Client: How does a binder cover a helical surface where leucines, isoleucines and methionines lie among charged side chains? That is the problem this Fido domain-containing protein from Pseudomonas poses for an 82-residue minibinder.

Target: MPARCKGLLYLSCEDLILINERLIKMKTPGEICGVLSQASLETAQQSIGLHRYFAQTEDVITLASVLFESLARNHPFHNANKRTAVVATSIFMLMNGYELTAPGDDLVEIAVAVVTHVVDRETLEDFLYHWHRPIDELEALGNDSLRRLIDRTMIG

Starting binder: SEEELYEQLSRYLSPEEVEALRELVRRAKEGRGGYPLFELIYILVSAIDNGAPEELISILEELVRRAIAHEIRRRRRRARRR

Computed backbone of the complex, before any changes:
């Protein structure tokens, strides 16, 4: 899958693998690292483009919810699937002009709720809409924004 | 300037480490995937977690900010060309 499509930037399967690997090495190095199901990983990555095509949307927040749900529920990795979903979604939004501002505790809670099917994708999408904001290139990331990005990378 | 940041980094990092970071920033600015940007963030987080000097952390923060700003600027150019 291409990393870029018509003005939206995507994360490739390779991007997702490397993110997962780094998160495990940083916080839980004793956990088994790697892809549990290549098919599930490819399905999760492809789900963004498929949803964009069939729903005829380029809404970054909507597509972010698809990515989040797919990674969390498809369980493509041996470990850190929820954490990878949170970080990959944050990076996807950031690459496409939006900051995910949700506190770390709220991110953990929503990730668990998605995995356990307490929350559907529509509710997850509402959560991401509530906590998003556009990033102004002239402002540069303020200290609060950069701290939030740091903190979600350290979840676990 | 960004070049001044790399000069300041040499106070904390070997020449090889400075060049690796310079290349990573270049790749992040090229925008051909999310991993270079994430790797910059990962390096910053690792430095903070390991208790690196504040000056090094500040330089890394500025490099991350610049890479993100560059990506936002590139995205705005593409949006205008519709």
């Amino acid at each position: 899958m291409p990393a870029r499509c018509k003005g939206l930037l995507y994360l490739s399967c390779e991007d997702l693998i490397l993110i997962n690997e780094r998160l495990i090495k940083m916080k839980t190095p004793g956990e088994i690292c790697g892809v549990l199901s290549q098919a599930s990983l490819e399905t999760a990555q492809q789900s963004i483009g498929l949803h964009r095509y069939f729903a005829q949307t380029e809404d970054v927040i909507t597509l972010a919810s698809v990515l989040f749900e797919s990674l969390a529920r498809n369980h493509p990795f041996h470990n850190a699937n929820k954490r990878t979903a949170v970080v990959a979604t944050s990076i996807f939004m950031l690459m496409n002009g939006y900051e995910l501002t949700a506190p770390g505790d709220d991110l953990v809670e929503i990730a668990v709720a998605v995995v356990t099917h307490v929350v559907d994708r529509e509710t997850l999408e509402d959560f991401l809409y509530h906590w998003h904001r556009p990033i102004d290139e002239l402002e540069a990331l303020g200290n609060d924004s950069l701290r939030r990005l740091i903190d979600r990378t350290m979840i676990g | 300037s960004e070049e001044e940041l790399y000069e300041q980094l040499s106070r904390y990092l070997s020449p090889e480490e400075v060049e690796a970071l310079r290349e990573l920033v270049r790749r992040a600015k090229e925008g051909r995937g999310g991993y270079p940007l994430f790797e910059l963030i990962y390096i910053l987080v690792s430095a903070i977690d390991n208790g690196a000097p504040e000056e090094l952390i500040s330089i890394l923060e500025e490099l991350v900010r610049r890479a993100i700003a560059h990506e936002i600027r590139r995205r705005r150019r593409r949006a205008r060309r519709r």

Consultant: In general, it must bury nonpolar surface while leaving charges with water or a partner. This binder approaches with its third and fourth helices. Every structure and effect on binding here comes from computation, not experiment. Each step makes one or more swaps in the best binder so far, the reference.

Client: Compared with the starting reference, does R75I improve binding?

Consultant: No, predicted binding is on a par, so the reference stands. Binder Arg75 rests against target Asn96 and hydrogen-bonds to its backbone. Isoleucine gives up the bond but touches both Asn96 and target Leu9, perhaps an even trade.

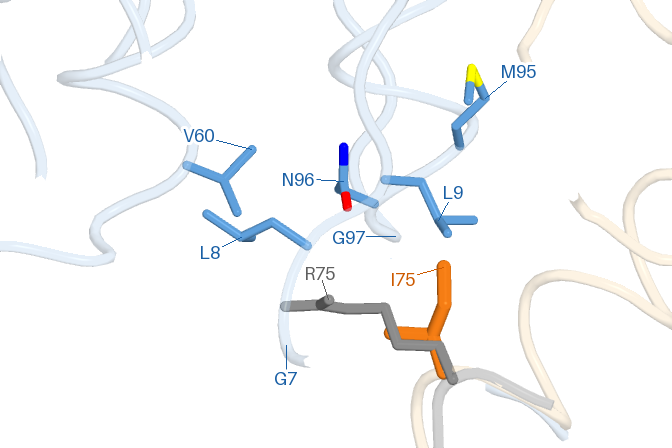
R75I near target Leu9, Met95 and Asn96, with the old side chain gray, the new one orange and target residues blue. Throughout, dashed lines are the polar contacts of just the one model drawn; the discussion ignores those that don't recur across predictions.

Client: Is I72E an improvement or a regression?

Consultant: A large predicted regression, and it is dropped. Binder Ile72 lies against target Ile135, whereas the glutamate variant cannot be placed reliably. The likely cost is bringing a charge into a nonpolar contact.

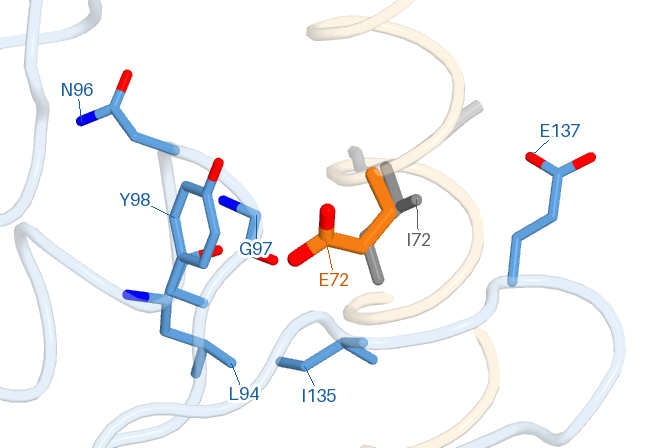
I72E laid onto the earlier design's pose, near target Leu94, Ile135 and Glu137.

Client: Your verdict on E30K/F38S?

Consultant: Highly detrimental in the model, so neither stays. Binder Glu30 only grazes target Arg4, while binder Phe38 nestles among target Ile19, Arg22, Val87 and Ile91. No dependable arrangement emerges for the variant. I suspect small, polar serine leaves that patch uncovered, but the two swaps are not separated.

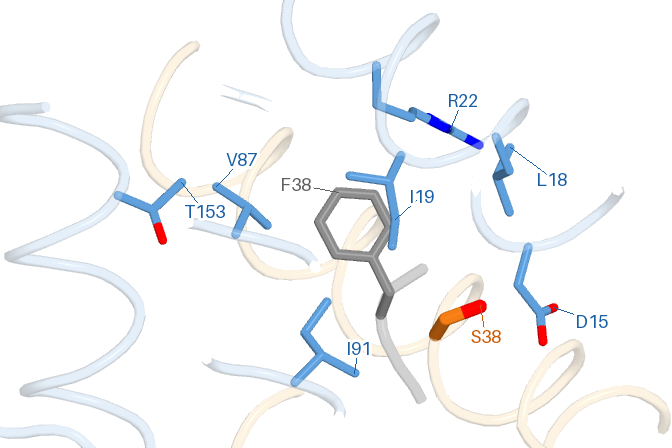
F38S near target Ile19, Arg22, Val87 and Ile91.

Client: Suppose G34R/I72N were present. Would this be a poorer binder?

Consultant: Yes, it is predicted to be far poorer, and the reference holds. Binder Gly34 brushes target Leu11, Asp15, Ile91 and Met95, and the variant's placement is uncertain. Arginine may crowd that spot, asparagine may be too polar for target Ile135, or both.

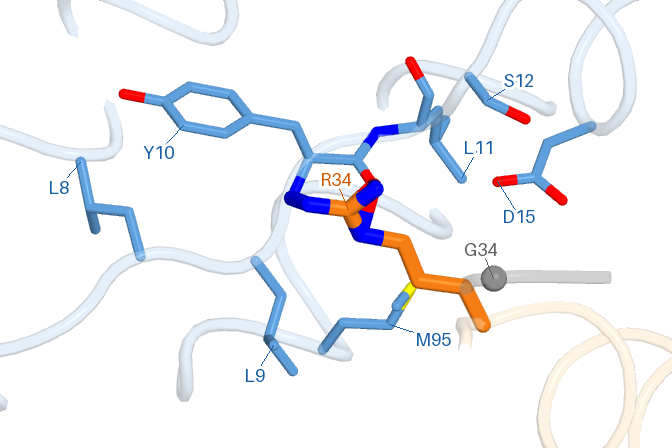
G34R near target Leu11, Asp15 and Met95.

Client: Does Y35Q/F38I retain less affinity than the reference?

Consultant: No, it is predicted to hold more, and becomes the reference. Binder Tyr35 touches target Leu18 and hydrogen-bonds to Arg22. Glutamine instead lies along target Glu14, Asp15 and Leu18, hydrogen-bonding to Asp15 and the Glu14 backbone. Binder Ile38 meets target Asp15, Leu18 and Ile19, a shift from phenylalanine's footprint.

Elsewhere, binder Tyr42 reaches target Thr153 and binder Asp49 gains a salt bridge to target Lys27, while binder Arg73 loses its bridge to target Glu137. Neither swap can take sole credit.

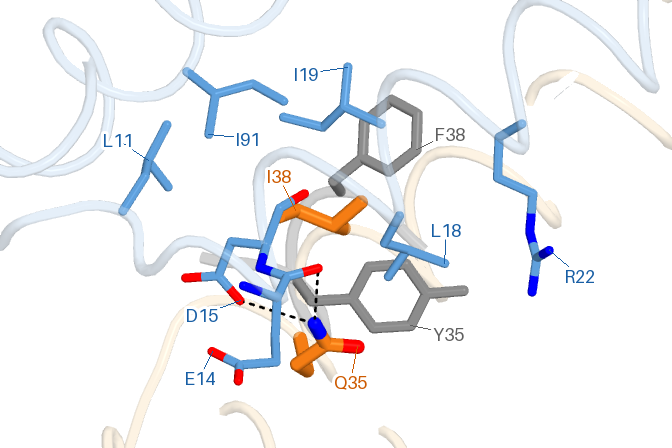
Y35Q/F38I near target Glu14, Asp15, Leu18 and Ile19.

Client: Against that reference, does I38F/D49Q improve binding?

Consultant: No, computed binding declines, so both are discarded. The restored phenylalanine touches target Leu18 and Ile19 but not Asp15. Binder Gln49 trades the salt bridge with target Lys27 for contact with Met26 and Met154. Losing that charge pair may matter, though binder Gln35 also loses its bond to target Glu14.

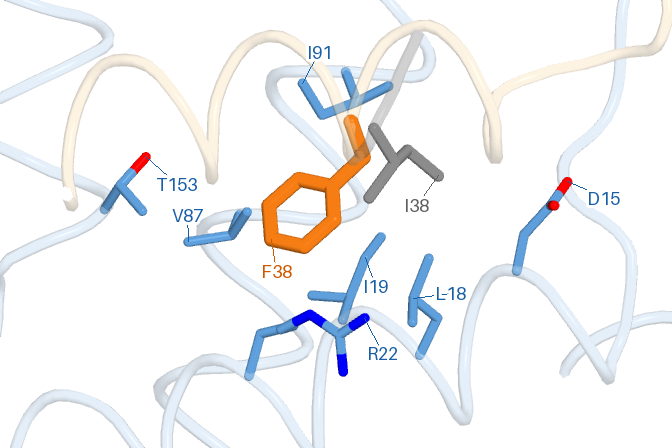
I38F near target Asp15, Leu18 and Ile19.

Client: Is V45A a gain or a setback for binding?

Consultant: A predicted gain, and it carries forward. Binder Val45 contacts target Ile150, Thr153 and Met154, while alanine sits against Met26 and Ile150. A smaller nonpolar side chain may let the helices settle together more comfortably.

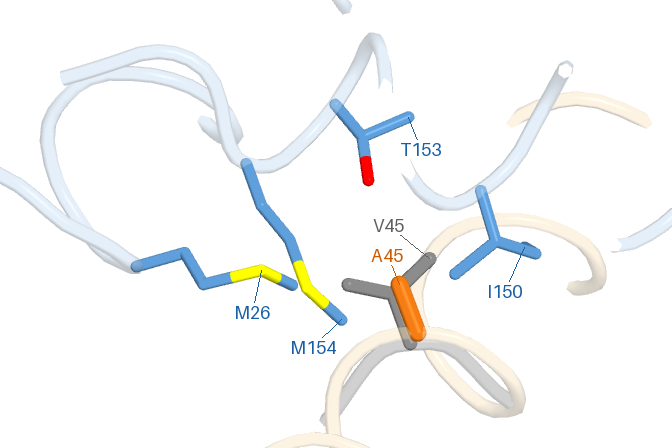
V45A near target Met26, Ile150, Thr153 and Met154.

Client: What is the verdict on E7R?

Consultant: Neutral in the prediction, and not adopted. Position 7 is in the binder's first helix, where neither side chain holds a lasting contact with the target. That probably explains why reversing the charge matters so little.

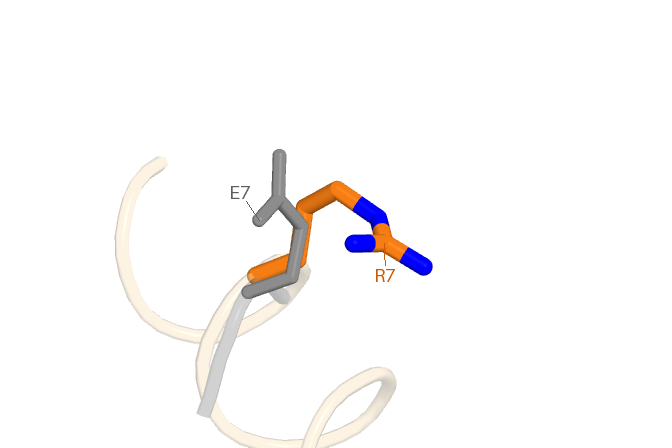
E7R, with no target residue close enough to be drawn.

Client: Would E71A make this a poorer binder?

Consultant: No, a better one by prediction, and it joins the reference. Binder Glu71 leans on target Leu9, while alanine has no steady partner. Elsewhere, binder Ile38 gains target Ile91 and binder Arg65 gains target Gly142, though binder Gln35 loses some hydrogen bonding. Removing a charge beside a leucine may help, but the contacts do not settle the cause.

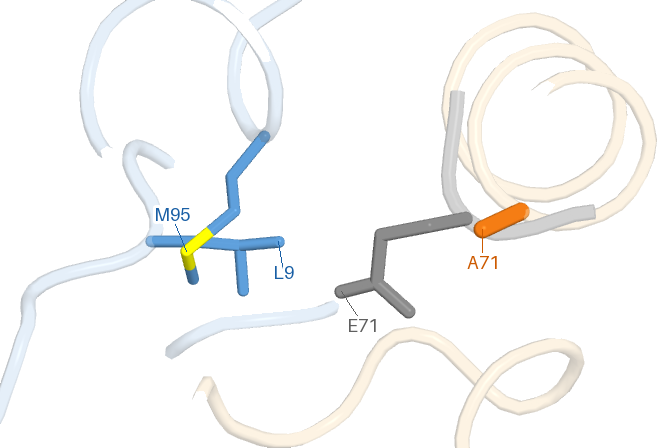
E71A near target Leu9 and Met95.

Client: Does the Y42R variant retain less affinity?

Consultant: Yes, its expected affinity is lower, so tyrosine stays. Binder Tyr42 spreads across target Arg22, Leu23, Met26 and Thr153. Arginine keeps only Arg22, putting two positive charges close together. Lost packing and repulsion plausibly both contribute.

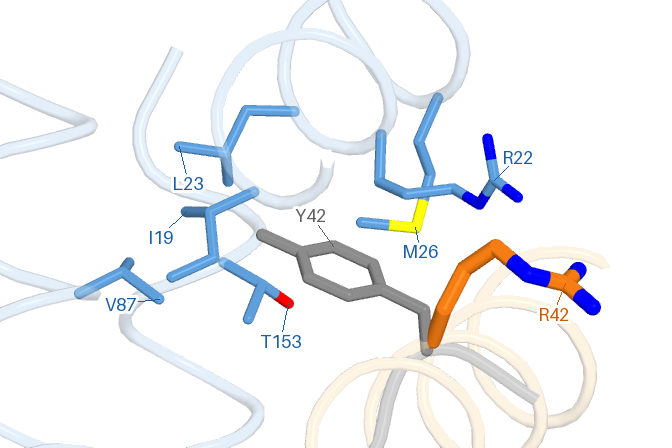
Y42R near target Arg22, Leu23, Met26 and Thr153.

Client: Does R65M bind better than the reference?

Consultant: No, modelled binding is level, and arginine remains. Binder Arg65 lies against target Leu141 and Gly142, hydrogen-bonding to Asn143 and the Leu141 backbone. Methionine touches those residues and target Leu146 without the bonds, so added packing may offset their loss.

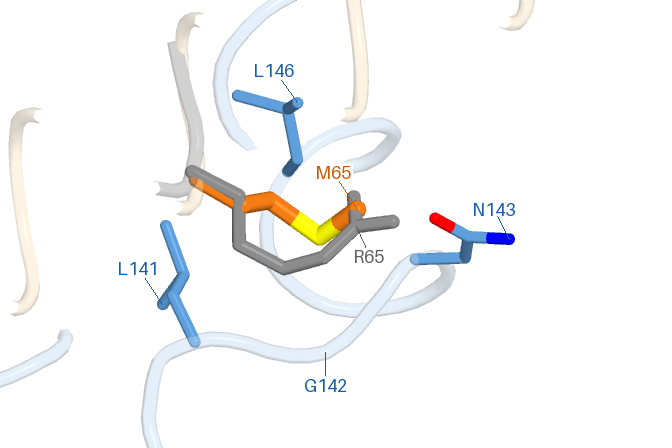
R65M near target Leu141, Gly142, Asn143 and Leu146.

Client: Is I72L an improvement or a regression?

Consultant: A predicted improvement, giving a new reference. Both side chains rest on target Ile135, so the contacts alone do not explain it. Leucine stays nonpolar, unlike the glutamate and asparagine tried here, and its different branching may suit the surface or the binder's helix better.

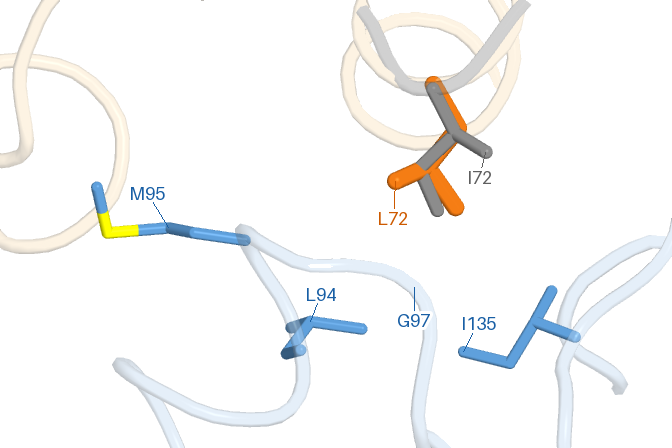
I72L near target Leu94, Met95 and Ile135.

Client: And the verdict on I68L?

Consultant: Detrimental to computed binding, so it is left out. Binder Ile68 contacts target Leu94, and leucine keeps that contact while adding target Leu141. Nothing there accounts for the decline. The same swap can go opposite ways one helical turn apart.

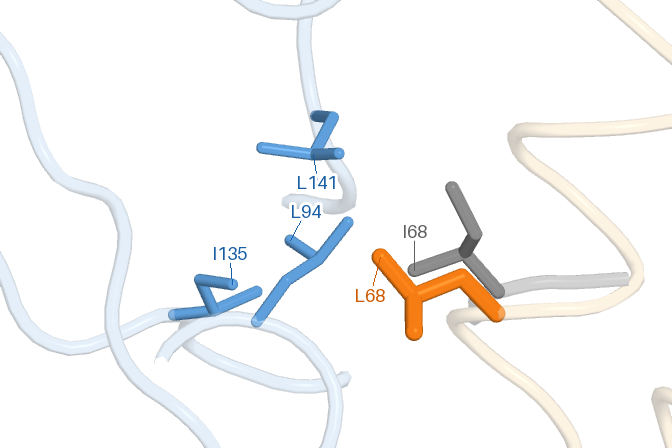
I68L near target Leu94, Ile135 and Leu141.

Client: Suppose the binder had R76W. Would binding suffer?

Consultant: No, it is predicted to be about as good, and the reference is unchanged. Binder Arg76 touches target Asp136 and hydrogen-bonds to the Ile135 backbone. Tryptophan instead covers target Ile135, Asp136 and Glu137, its broad ring perhaps making up for the bond.

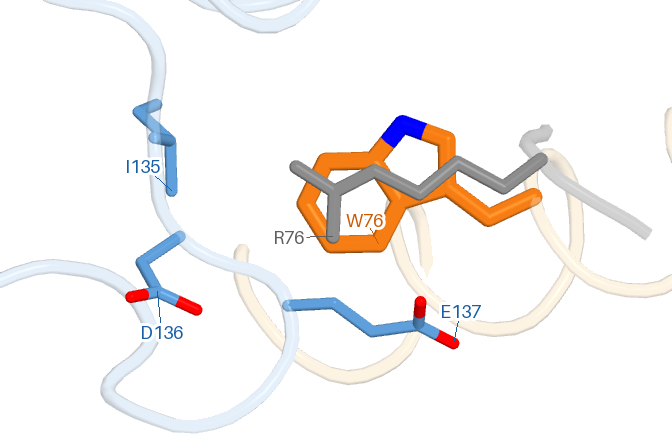
R76W near target Ile135, Asp136 and Glu137.

Client: Does Q35P/D49Q hold less affinity than the reference?

Consultant: Yes, far less in the model, and neither is kept. The backbone of binder Gln35 hydrogen-bonds to target Asp15, whereas proline, which lacks an amide hydrogen, makes no stable contact. Binder Gln49 again forfeits the bridge to target Lys27, here bonding to the Met26 backbone. Either loss could contribute, as could proline straining the helix.

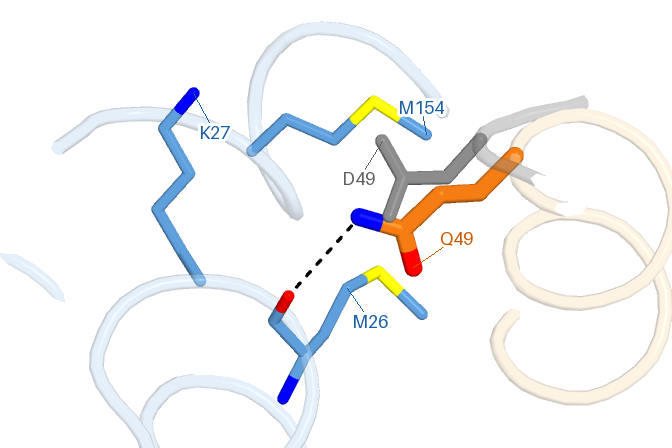
D49Q near target Met26, Lys27 and Met154.

Client: Does E39D/I48K improve binding?

Consultant: No, predicted binding declines, and the pair is set aside. Binder Asp39 keeps glutamate's salt bridge to target Arg22 but no longer reaches Leu18. Binder Ile48 presses against target Arg147 and Met154, which lysine only skims. Both swaps thin the packing, so either may be responsible.

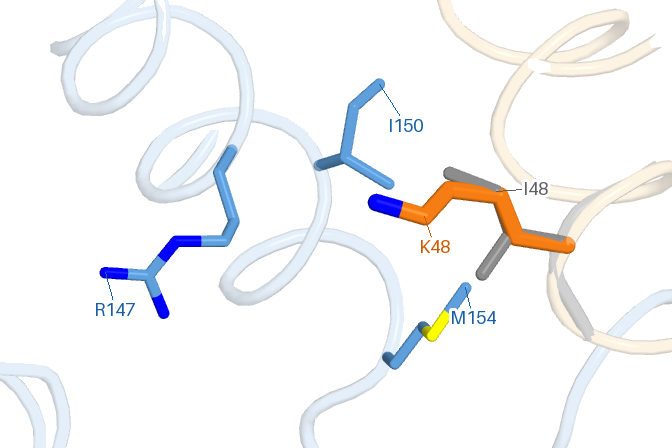
I48K near target Arg147, Ile150 and Met154.

Client: Which design comes out best overall?

Consultant: The one carrying Y35Q/F38I/V45A/E71A/I72L. It is predicted to bind far better than the start, with a confidently modelled interface.

Its sequence is: SEEELYEQLSRYLSPEEVEALRELVRRAKEGRGGQPLIELIYILASAIDNGAPEELISILEELVRRAIAHALRRRRRRARRR

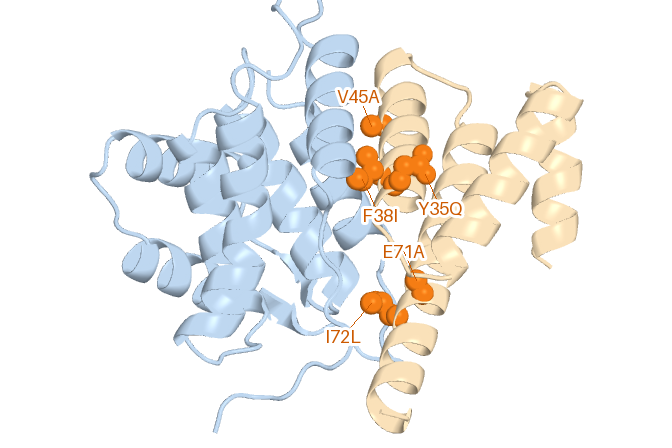
The whole final complex, with the target pale blue, the binder pale orange and side chains that differ from the start as orange spheres.

Client: So what does this target want from a binder?

Consultant: The predictions favor fitted nonpolar packing with polar partners around it. On the binder's third helix, that means Ile38 against target Leu18, Ile19 and Ile91, aromatic Tyr42 across target Arg22, Leu23 and Met26, small Ala45 beside target Ile150, and nonpolar Ile48 at target Met154. Binder Gln35 offers a backbone bond to target Asp15, while acidic binder Glu39 and Asp49 pair with target Arg22 and Lys27. Support for positions 35, 38, 39, 48 and 49 comes only from combined swaps.

On the fourth helix, they favor isoleucine at 68 against target Leu94, small, uncharged alanine at 71, and leucine at 72 against target Ile135. Binder positions 65, 75 and 76 accept either arginine or the hydrophobic replacement tried.

The predictions argue against glutamate at binder position 72, arginine at 42 and leucine at 68. With less certainty about individual blame, they also disfavor arginine at 34, proline at 35, serine at 38, lysine at 48, asparagine at 72 and removing the negative charge at 49.